User: The target is a bacterial YkgJ family cysteine cluster protein: MENVLDNYRQLLARVDGLCAGIQDALAEQITCSEGCSDCCTSITVFPVEAAALKQALADQTEEQQTAIRDHVTEHAGGERCPLLRDRRCLLYRARPIICRTHGLPILFTEGDAQRLDCCPLNLASRESLSGSSIIDLDRLNSVLVAVNSLYLRQIEAPPDFPQRLTIAQALLSGT

Where on it does this 76-residue starting minibinder sit? Its sequence is: QDEEFPIERSGGRRLRERYERLERLQKKADEIPASLSDPQLFVNLVFEDFDKHKYASSKRDYEELLEEIAEEVRRR

A model of the two together, with the target as the first chain:
Amino acid sequence: MENVLDNYRQLLARVDGLCAGIQDALAEQITCSEGCSDCCTSITVFPVEAAALKQALADQTEEQQTAIRDHVTEHAGGERCPLLRDRRCLLYRARPIICRTHGLPILFTEGDAQRLDCCPLNLASRESLSGSSIIDLDRLNSVLVAVNSLYLRQIEAPPDFPQRLTIAQALLSGT
Amino acid sequence: QDEEFPIERSGGRRLRERYERLERLQKKADEIPASLSDPQLFVNLVFEDFDKHKYASSKRDYEELLEEIAEEVRRR
């Protein structure tokens, strides 16, 4: 039986490999870790990412599920991600794509120019970087939207299915 | 041979701009699988393109790329 999250998990594996390669190449110049939460702002996620988060929640014990839902309910609507507790993500292994890449060097097109950006804490002594250590954000996003569109087809999503969900919408739906 | 890019450290400002760009690309992409007899092949070909060019390279119009891949699927 085919799992509707299979394509998304294949994308996650590719992203994790890409991020690991960049981390290895840049080593001590990248300060991102599970204990760093500077980039954990309130975000919206794609339906496929929401489904993966909801599955990860369902994989917890009943006691843990209740605790996570209560925490998300209490912290929904703020400026910080409601999955953040004590500087750690409560569903870290199921992080959406943006949460895996946001602090690393990313290249994107703005108008006619390409821009390279990263977290202010990273690459502090560097002025430039080569393409082999940089995430092409626009290409990554094109893959994510394609994976999500197939996911919506596979679940027979109604025409008014939301394009994006907040973390609270993803985790608290049907409760 | 590898192109060098100067580093900007704008922090989180790009997050909003990123989401706006995604909304347009997402709207375009959401129409594609409904029009295809083999939407899994479409995604497989998108992965193949990603695997070839996953690091930063030349500027591209990814809305056009997705439509080109969709047309390739339609031809098969």

Expert: It covers a broad site of helices, strands and loops. The binder's opening strand and loop follow target Arg115 to Ser130, its first helix crosses target Phe46, Ile98 and Phe108, and its second helix meets the target helices carrying Arg14 and Val143. All structures and binding effects here are model predictions, so experiments might show something different.

User: In the first round, will the target be bound less tightly after swapping binder phenylalanine 47 to leucine and lysine 59 to serine?

Expert: No, about equally tightly, by prediction. Leu47 keeps target Gln10, Leu11 and Arg14 but no longer reaches Asn7, Val143 or Val147. Loop position 59 trades a salt bridge with target Asp112 for a hydrogen bond to Thr109. The contacts don't explain why the smaller footprint costs nothing evident. The starting design stays the running best.

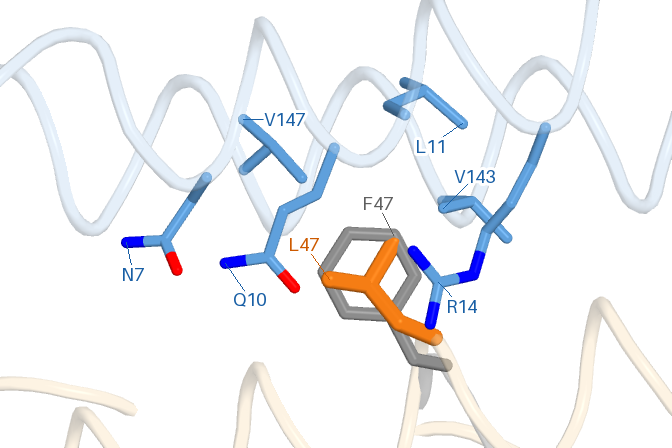
Phenylalanine 47 to leucine, with the old side chain gray, the new one orange, and target Asn7, Gln10, Leu11, Arg14, Val143 and Val147 blue. In every panel, a dashed line is a polar contact in that particular model; the description keeps to bonds found in a majority of the models.

User: What's the likely effect of phenylalanine 50 to tryptophan?

Expert: Likely no real change in binding. On the second helix, either ring lies against target Arg14, Arg139, Leu140 and Val143. Tryptophan also reaches target Leu18, but phenylalanine may already cover the useful surface. The swap is not kept.

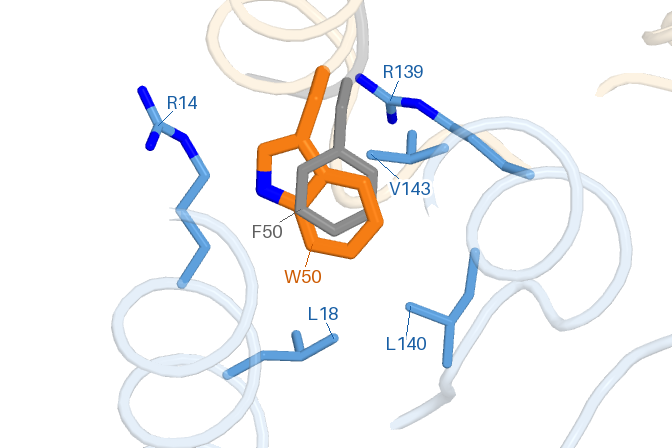
Phenylalanine 50 to tryptophan, with target Arg14, Leu18, Arg139, Leu140 and Val143.

User: Is binding worse or better with the binder's arginine 14 to glutamine?

Expert: Better, the predictions say. This first-helix arginine rests on target Phe108 but sits close to the similarly positive target Arg115. Neutral glutamine keeps the Phe108 contact and adds target Asp117, so relief of charge repulsion is a plausible reason. This becomes the running best.

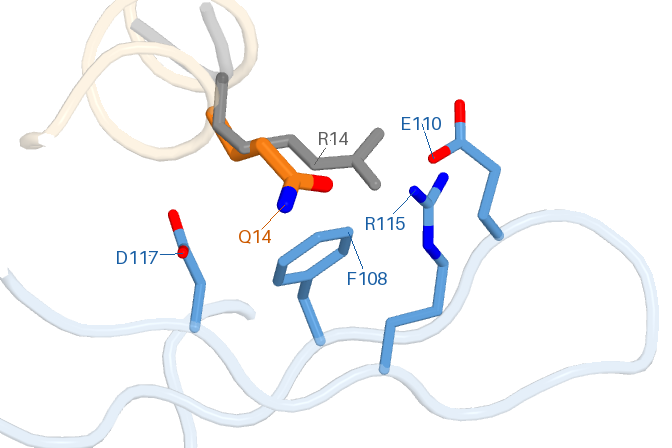
Binder arginine 14 to glutamine, with target Phe108, Glu110, Arg115 and Asp117.

User: Do phenylalanine 42 to tyrosine and lysine 54 to tryptophan strengthen the binder's hold?

Expert: No, predicted binding gets weaker. Either ring at second-helix position 42 meets target Ala146. In the following loop, Trp54 keeps target Leu18 and adds Ile135 and a backbone hydrogen bond with Asp136, but binder Tyr55 loses its contact with Leu18. The bulky ring may displace its neighbour, though neither swap can be blamed alone. Both are dropped.

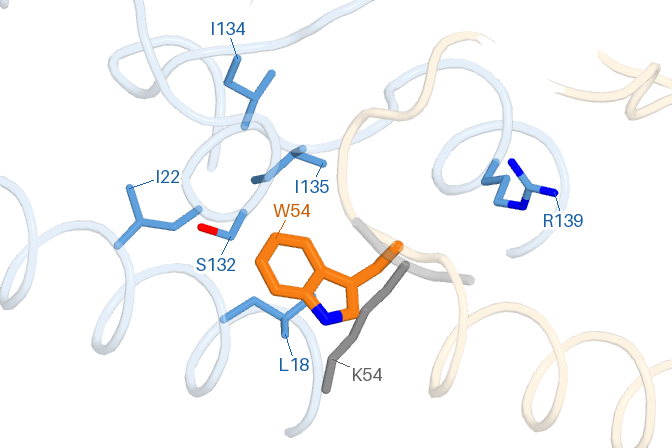
Lysine 54 to tryptophan, with target Leu18, Ile22, Ser132, Ile134, Ile135 and Arg139.

User: Do tyrosine 19 to leucine and arginine 21 to leucine cost us anything?

Expert: Yes, a great deal of predicted binding is lost. On the first helix, Tyr19 lies against target Phe46, Ile98 and Leu144, and its backbone hydrogen-bonds to Arg164. Leucine retains only Ile98. Position 21 gives up a salt bridge with target Glu110 for contact with Phe108. Lost aromatic packing, lost charge pairing or both could be responsible. Neither swap is kept.

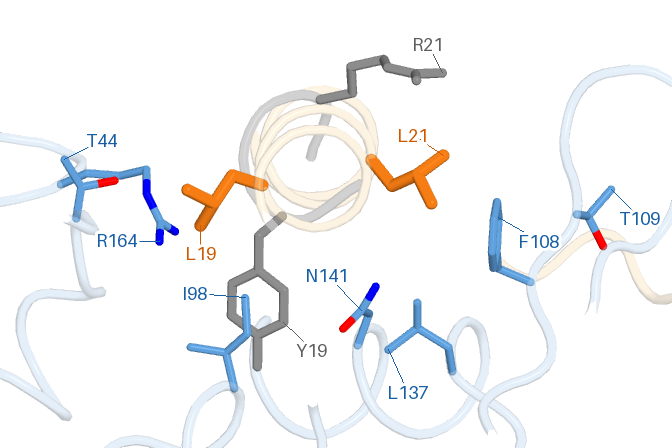
Tyrosine 19 to leucine and arginine 21 to leucine, with target Thr44, Ile98, Phe108, Thr109, Leu137, Asn141 and Arg164.

User: Do arginine 18 to leucine and lysine 54 to histidine reduce affinity?

Expert: Yes, modelled affinity seems to decrease. From the first helix, Arg18 touches target Phe108 and Leu137, hydrogen-bonds to the Thr109 backbone and pairs with Asp138. The shorter, uncharged leucine makes no lasting contact. His54 only grazes target Leu18, where lysine rests, and Arg139. Losing the arginine's network is a plausible cause, but position 54 may contribute. The running best stands.

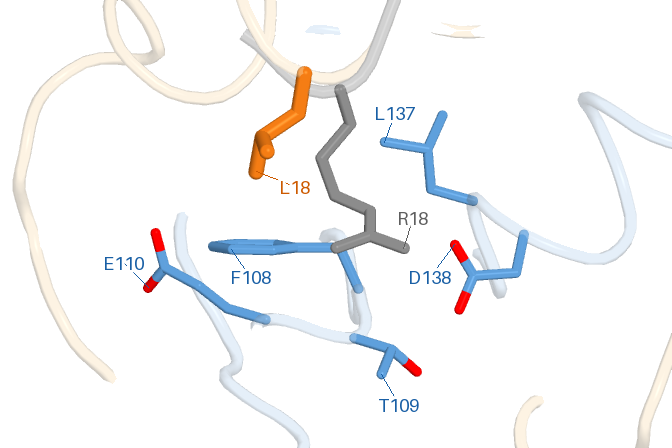
Arginine 18 to leucine, with target Phe108, Thr109, Glu110, Leu137 and Asp138.

User: Will the target be bound less tightly after proline 33 to valine and tyrosine 62 to proline?

Expert: No, it is predicted to be bound more tightly. Val33 keeps target Ser149 and Arg153, and the backbones of binder Val33 and Leu36 gain hydrogen bonds to Arg153. On the third helix, Pro62 keeps only target Asp138, losing the tyrosine's hydrogen bonds to Asp136 and Arg139. Removing proline may let the first helix settle near Arg153, but the credit can't be divided. Both swaps join Gln14 in the running best.

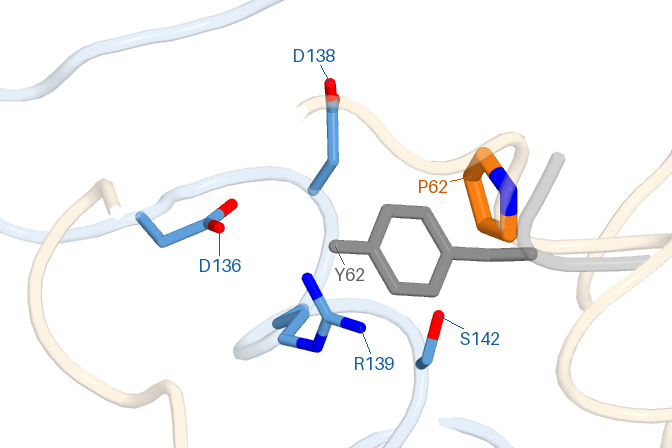
Tyrosine 62 to proline, with target Asp136, Asp138, Arg139 and Ser142.

User: What's the likely effect of arginine 13 to glutamine with histidine 53 to asparagine?

Expert: No real change in binding is expected. Neither residue at first-helix position 13 engages the target steadily, and loop residue Asn53 leans on target Arg139 as histidine does. Neither swap is carried forward.

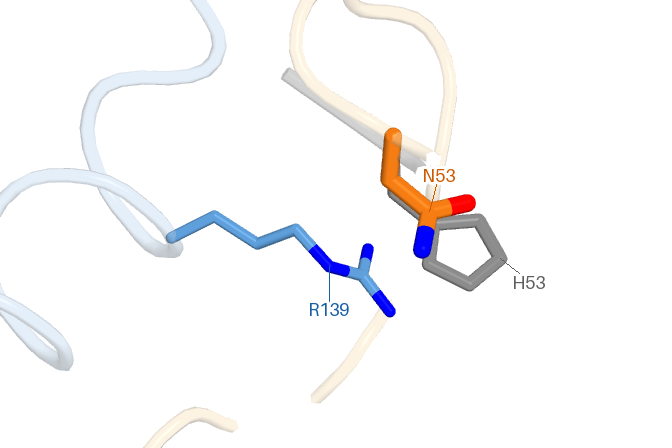
Histidine 53 to asparagine, with target Arg139.

User: Is binding worse or better with serine 10 to valine?

Expert: Neither; computed binding is about unchanged. This loop serine hydrogen-bonds to target Asp117 through both side chain and backbone. Valine keeps only the backbone bond, suggesting the hydroxyl is dispensable. The running best retains serine.

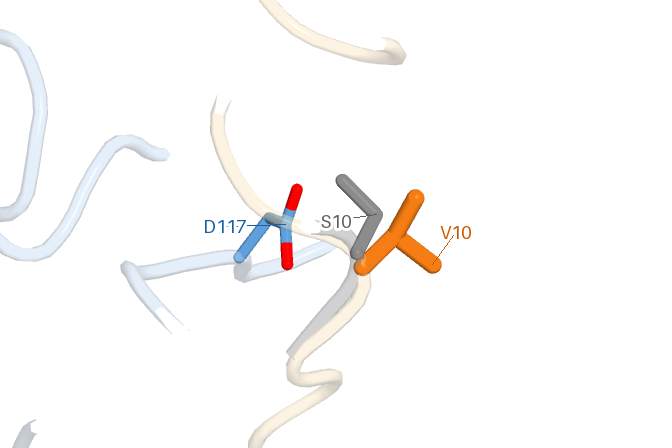
Serine 10 to valine, with target Asp117.

User: Does valine 46 to leucine strengthen the hold on the target?

Expert: No, predicted binding stays roughly where it is. On the second helix, Val46 sits against target Val143 and Ala146, while leucine only brushes those and Ser142. Binder Phe42 gains contact with Ala146, perhaps compensating. Valine stays.

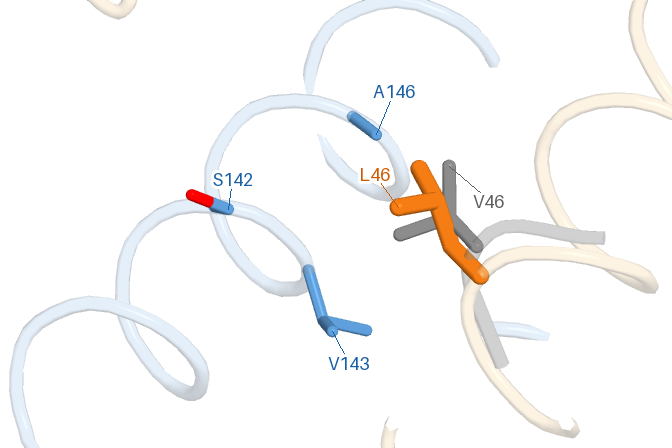
Valine 46 to leucine, with target Ser142, Val143 and Ala146.

User: Does arginine 13 to glutamine with leucine 15 to serine cost us anything?

Expert: No evident cost; modelled binding holds. On the first helix, Leu15 nestles among target Ile98, His102, Ile106 and Leu137, whereas serine hydrogen-bonds to Glu110. Gln13 skims target Asp117. New backbone hydrogen bonds from binder Gly11 to target His102 and Cys118 may offset the lost hydrophobic contact. The pair is not kept.

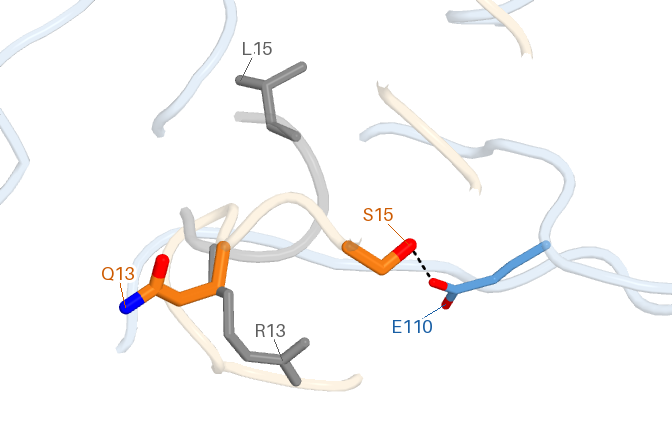
Leucine 15 to serine and arginine 13 to glutamine, with target Glu110 and the old binder laid onto the new pose.

User: Does lysine 59 to asparagine reduce affinity?

Expert: No, predicted affinity seems steady. Both residues touch target Gln114, and the hydrogen bond moves from the target's Asp112 backbone to Thr109. Together with serine in the first round, this suggests the loop accepts various polar side chains here. Lysine stays.

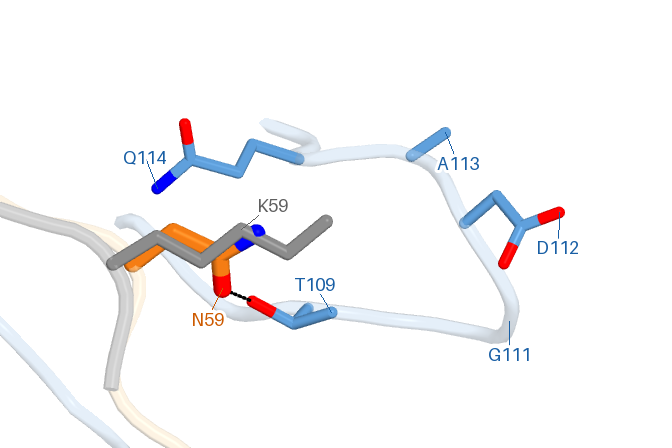
Lysine 59 to asparagine, with target Thr109, Gly111, Asp112, Ala113 and Gln114.

User: Will the target be bound less tightly after glutamate 3 to proline?

Expert: No, about equally tightly in the predictions. Near the binder's tip, either residue has only glancing contact with target Leu129, Ser130 and Gly131, so little seems at stake. The running best is unchanged.

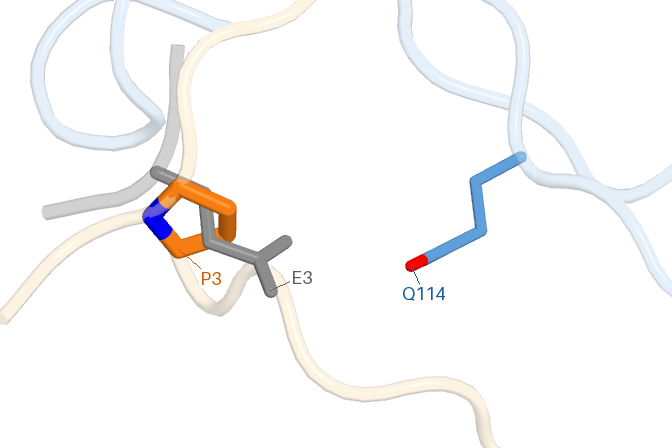
Glutamate 3 to proline, with target Gln114.

User: What's the likely effect of arginine 13 to glutamine alone?

Expert: Binding is expected to stay much the same. Neither side chain has a lasting target partner. Unlike binder position 14, this one shows no nearby like charge, which may be why the same swap brings no benefit. It is not kept.

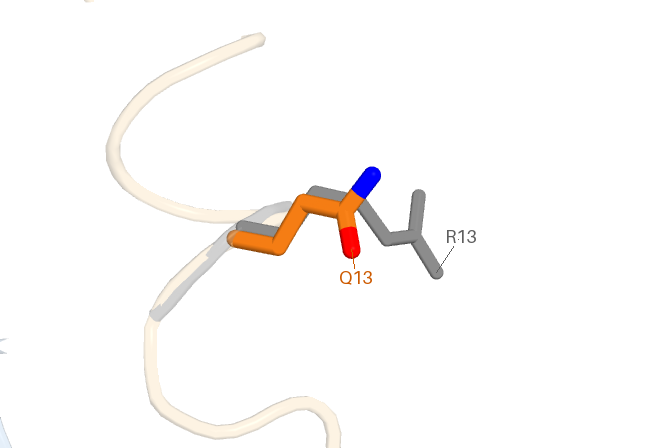
Arginine 13 to glutamine, with no target residue close enough to draw.

User: Is binding worse or better with glutamate 4 to methionine and glutamine 40 to phenylalanine?

Expert: Neither; predicted binding is about level. In the strand, Met4 lies along target Ser128, Leu129 and Ser130 but loses the hydrogen bond to Ser128. On the second helix, Phe40 exchanges a hydrogen bond to target Asn7 for contact with Leu150 and Gln154. The added packing may simply balance the lost bonds. Both swaps are dropped.

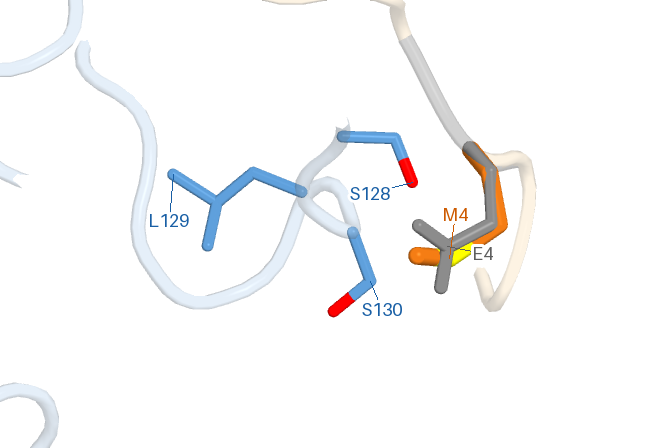
Glutamate 4 to methionine, with target Ser128, Leu129 and Ser130.

User: Does histidine 53 to asparagine alone strengthen the hold?

Expert: No, computed binding stays roughly the same. Either residue rests against target Arg139, as in the earlier paired round, so that contact apparently needs no ring. Histidine stays.

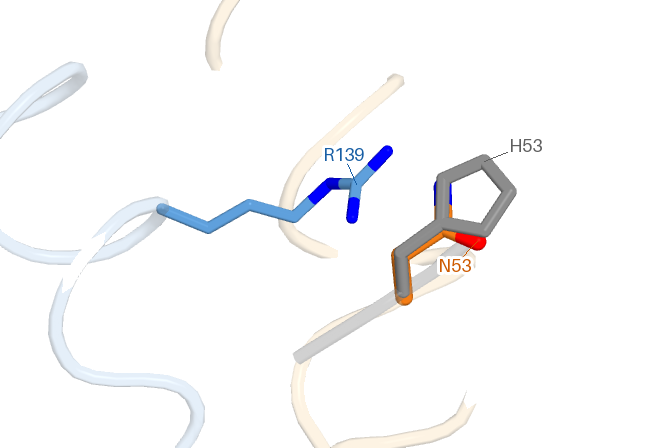
Histidine 53 to asparagine, with target Arg139.

User: Do phenylalanine 5 to leucine and phenylalanine 50 to isoleucine cost us anything?

Expert: No, binding is predicted to hold. In the strand, Leu5 keeps target Gln114 and Leu116 but loses Leu107 and the backbone bond with Leu129. Ile50 keeps target Arg139 and Val143 but loses Arg14 and Leu140. Smaller hydrophobic residues may suffice, perhaps helped by a new hydrogen bond from binder Ser57 to target Gln114. Neither swap is kept.

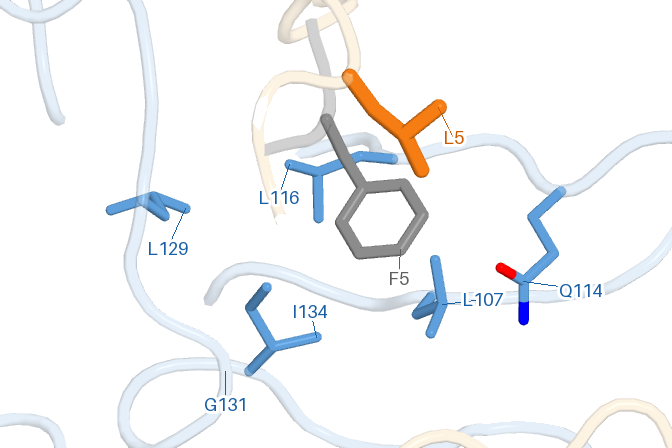
Phenylalanine 5 to leucine, with target Leu107, Gln114, Leu116, Leu129, Gly131 and Ile134.

User: Which design is best overall?

Expert: The one carrying arginine 14 to glutamine, proline 33 to valine and tyrosine 62 to proline. It is predicted to bind better than the start, with a confidently modelled interface: QDEEFPIERSGGRQLRERYERLERLQKKADEIVASLSDPQLFVNLVFEDFDKHKYASSKRDPEELLEEIAEEVRRR

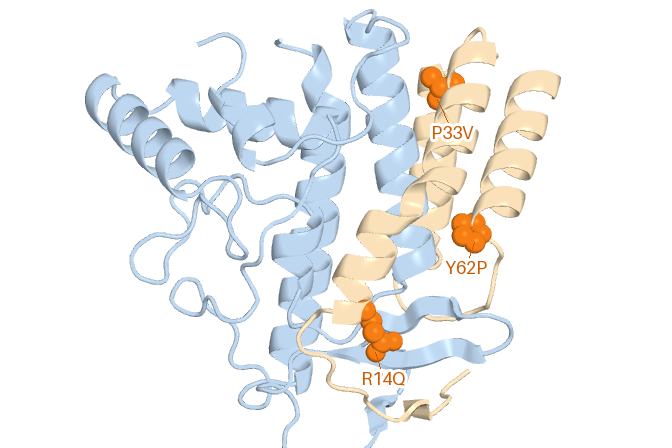
The final complex, with the target pale blue, the binder pale orange and side chains that differ from the start as orange spheres.

User: What does this target want from a binder?

Expert: The predictions favor an opening segment whose backbone, at binder positions 5, 7 and 8, pairs with target Leu129, Glu127, Leu116 and Cys118. On the first helix, they favor neutral Gln14 beside target Arg115, long, positive Arg18 by Phe108 and Thr109, and aromatic Tyr19 against Phe46 and Ile98. Binder Val33, near target Arg153, is favored together with Pro62.

The second helix presents hydrophobic positions 43, 46, 47 and 50 to the surface around target Val143 and Ala146, with some latitude in size at the last three. Beside them, binder Asp49 and Asp51 pair with target Arg139 and Arg14. Binder positions 3, 10, 13, 53 and 59 tolerate the swaps tried.

The predictions argue against a positive charge beside target Arg115 and, most strongly, against leucines replacing binder Tyr19 and Arg21 together. They also disfavor binder Leu18 with His54, and Tyr42 with Trp54, though each of those warnings applies to the pair.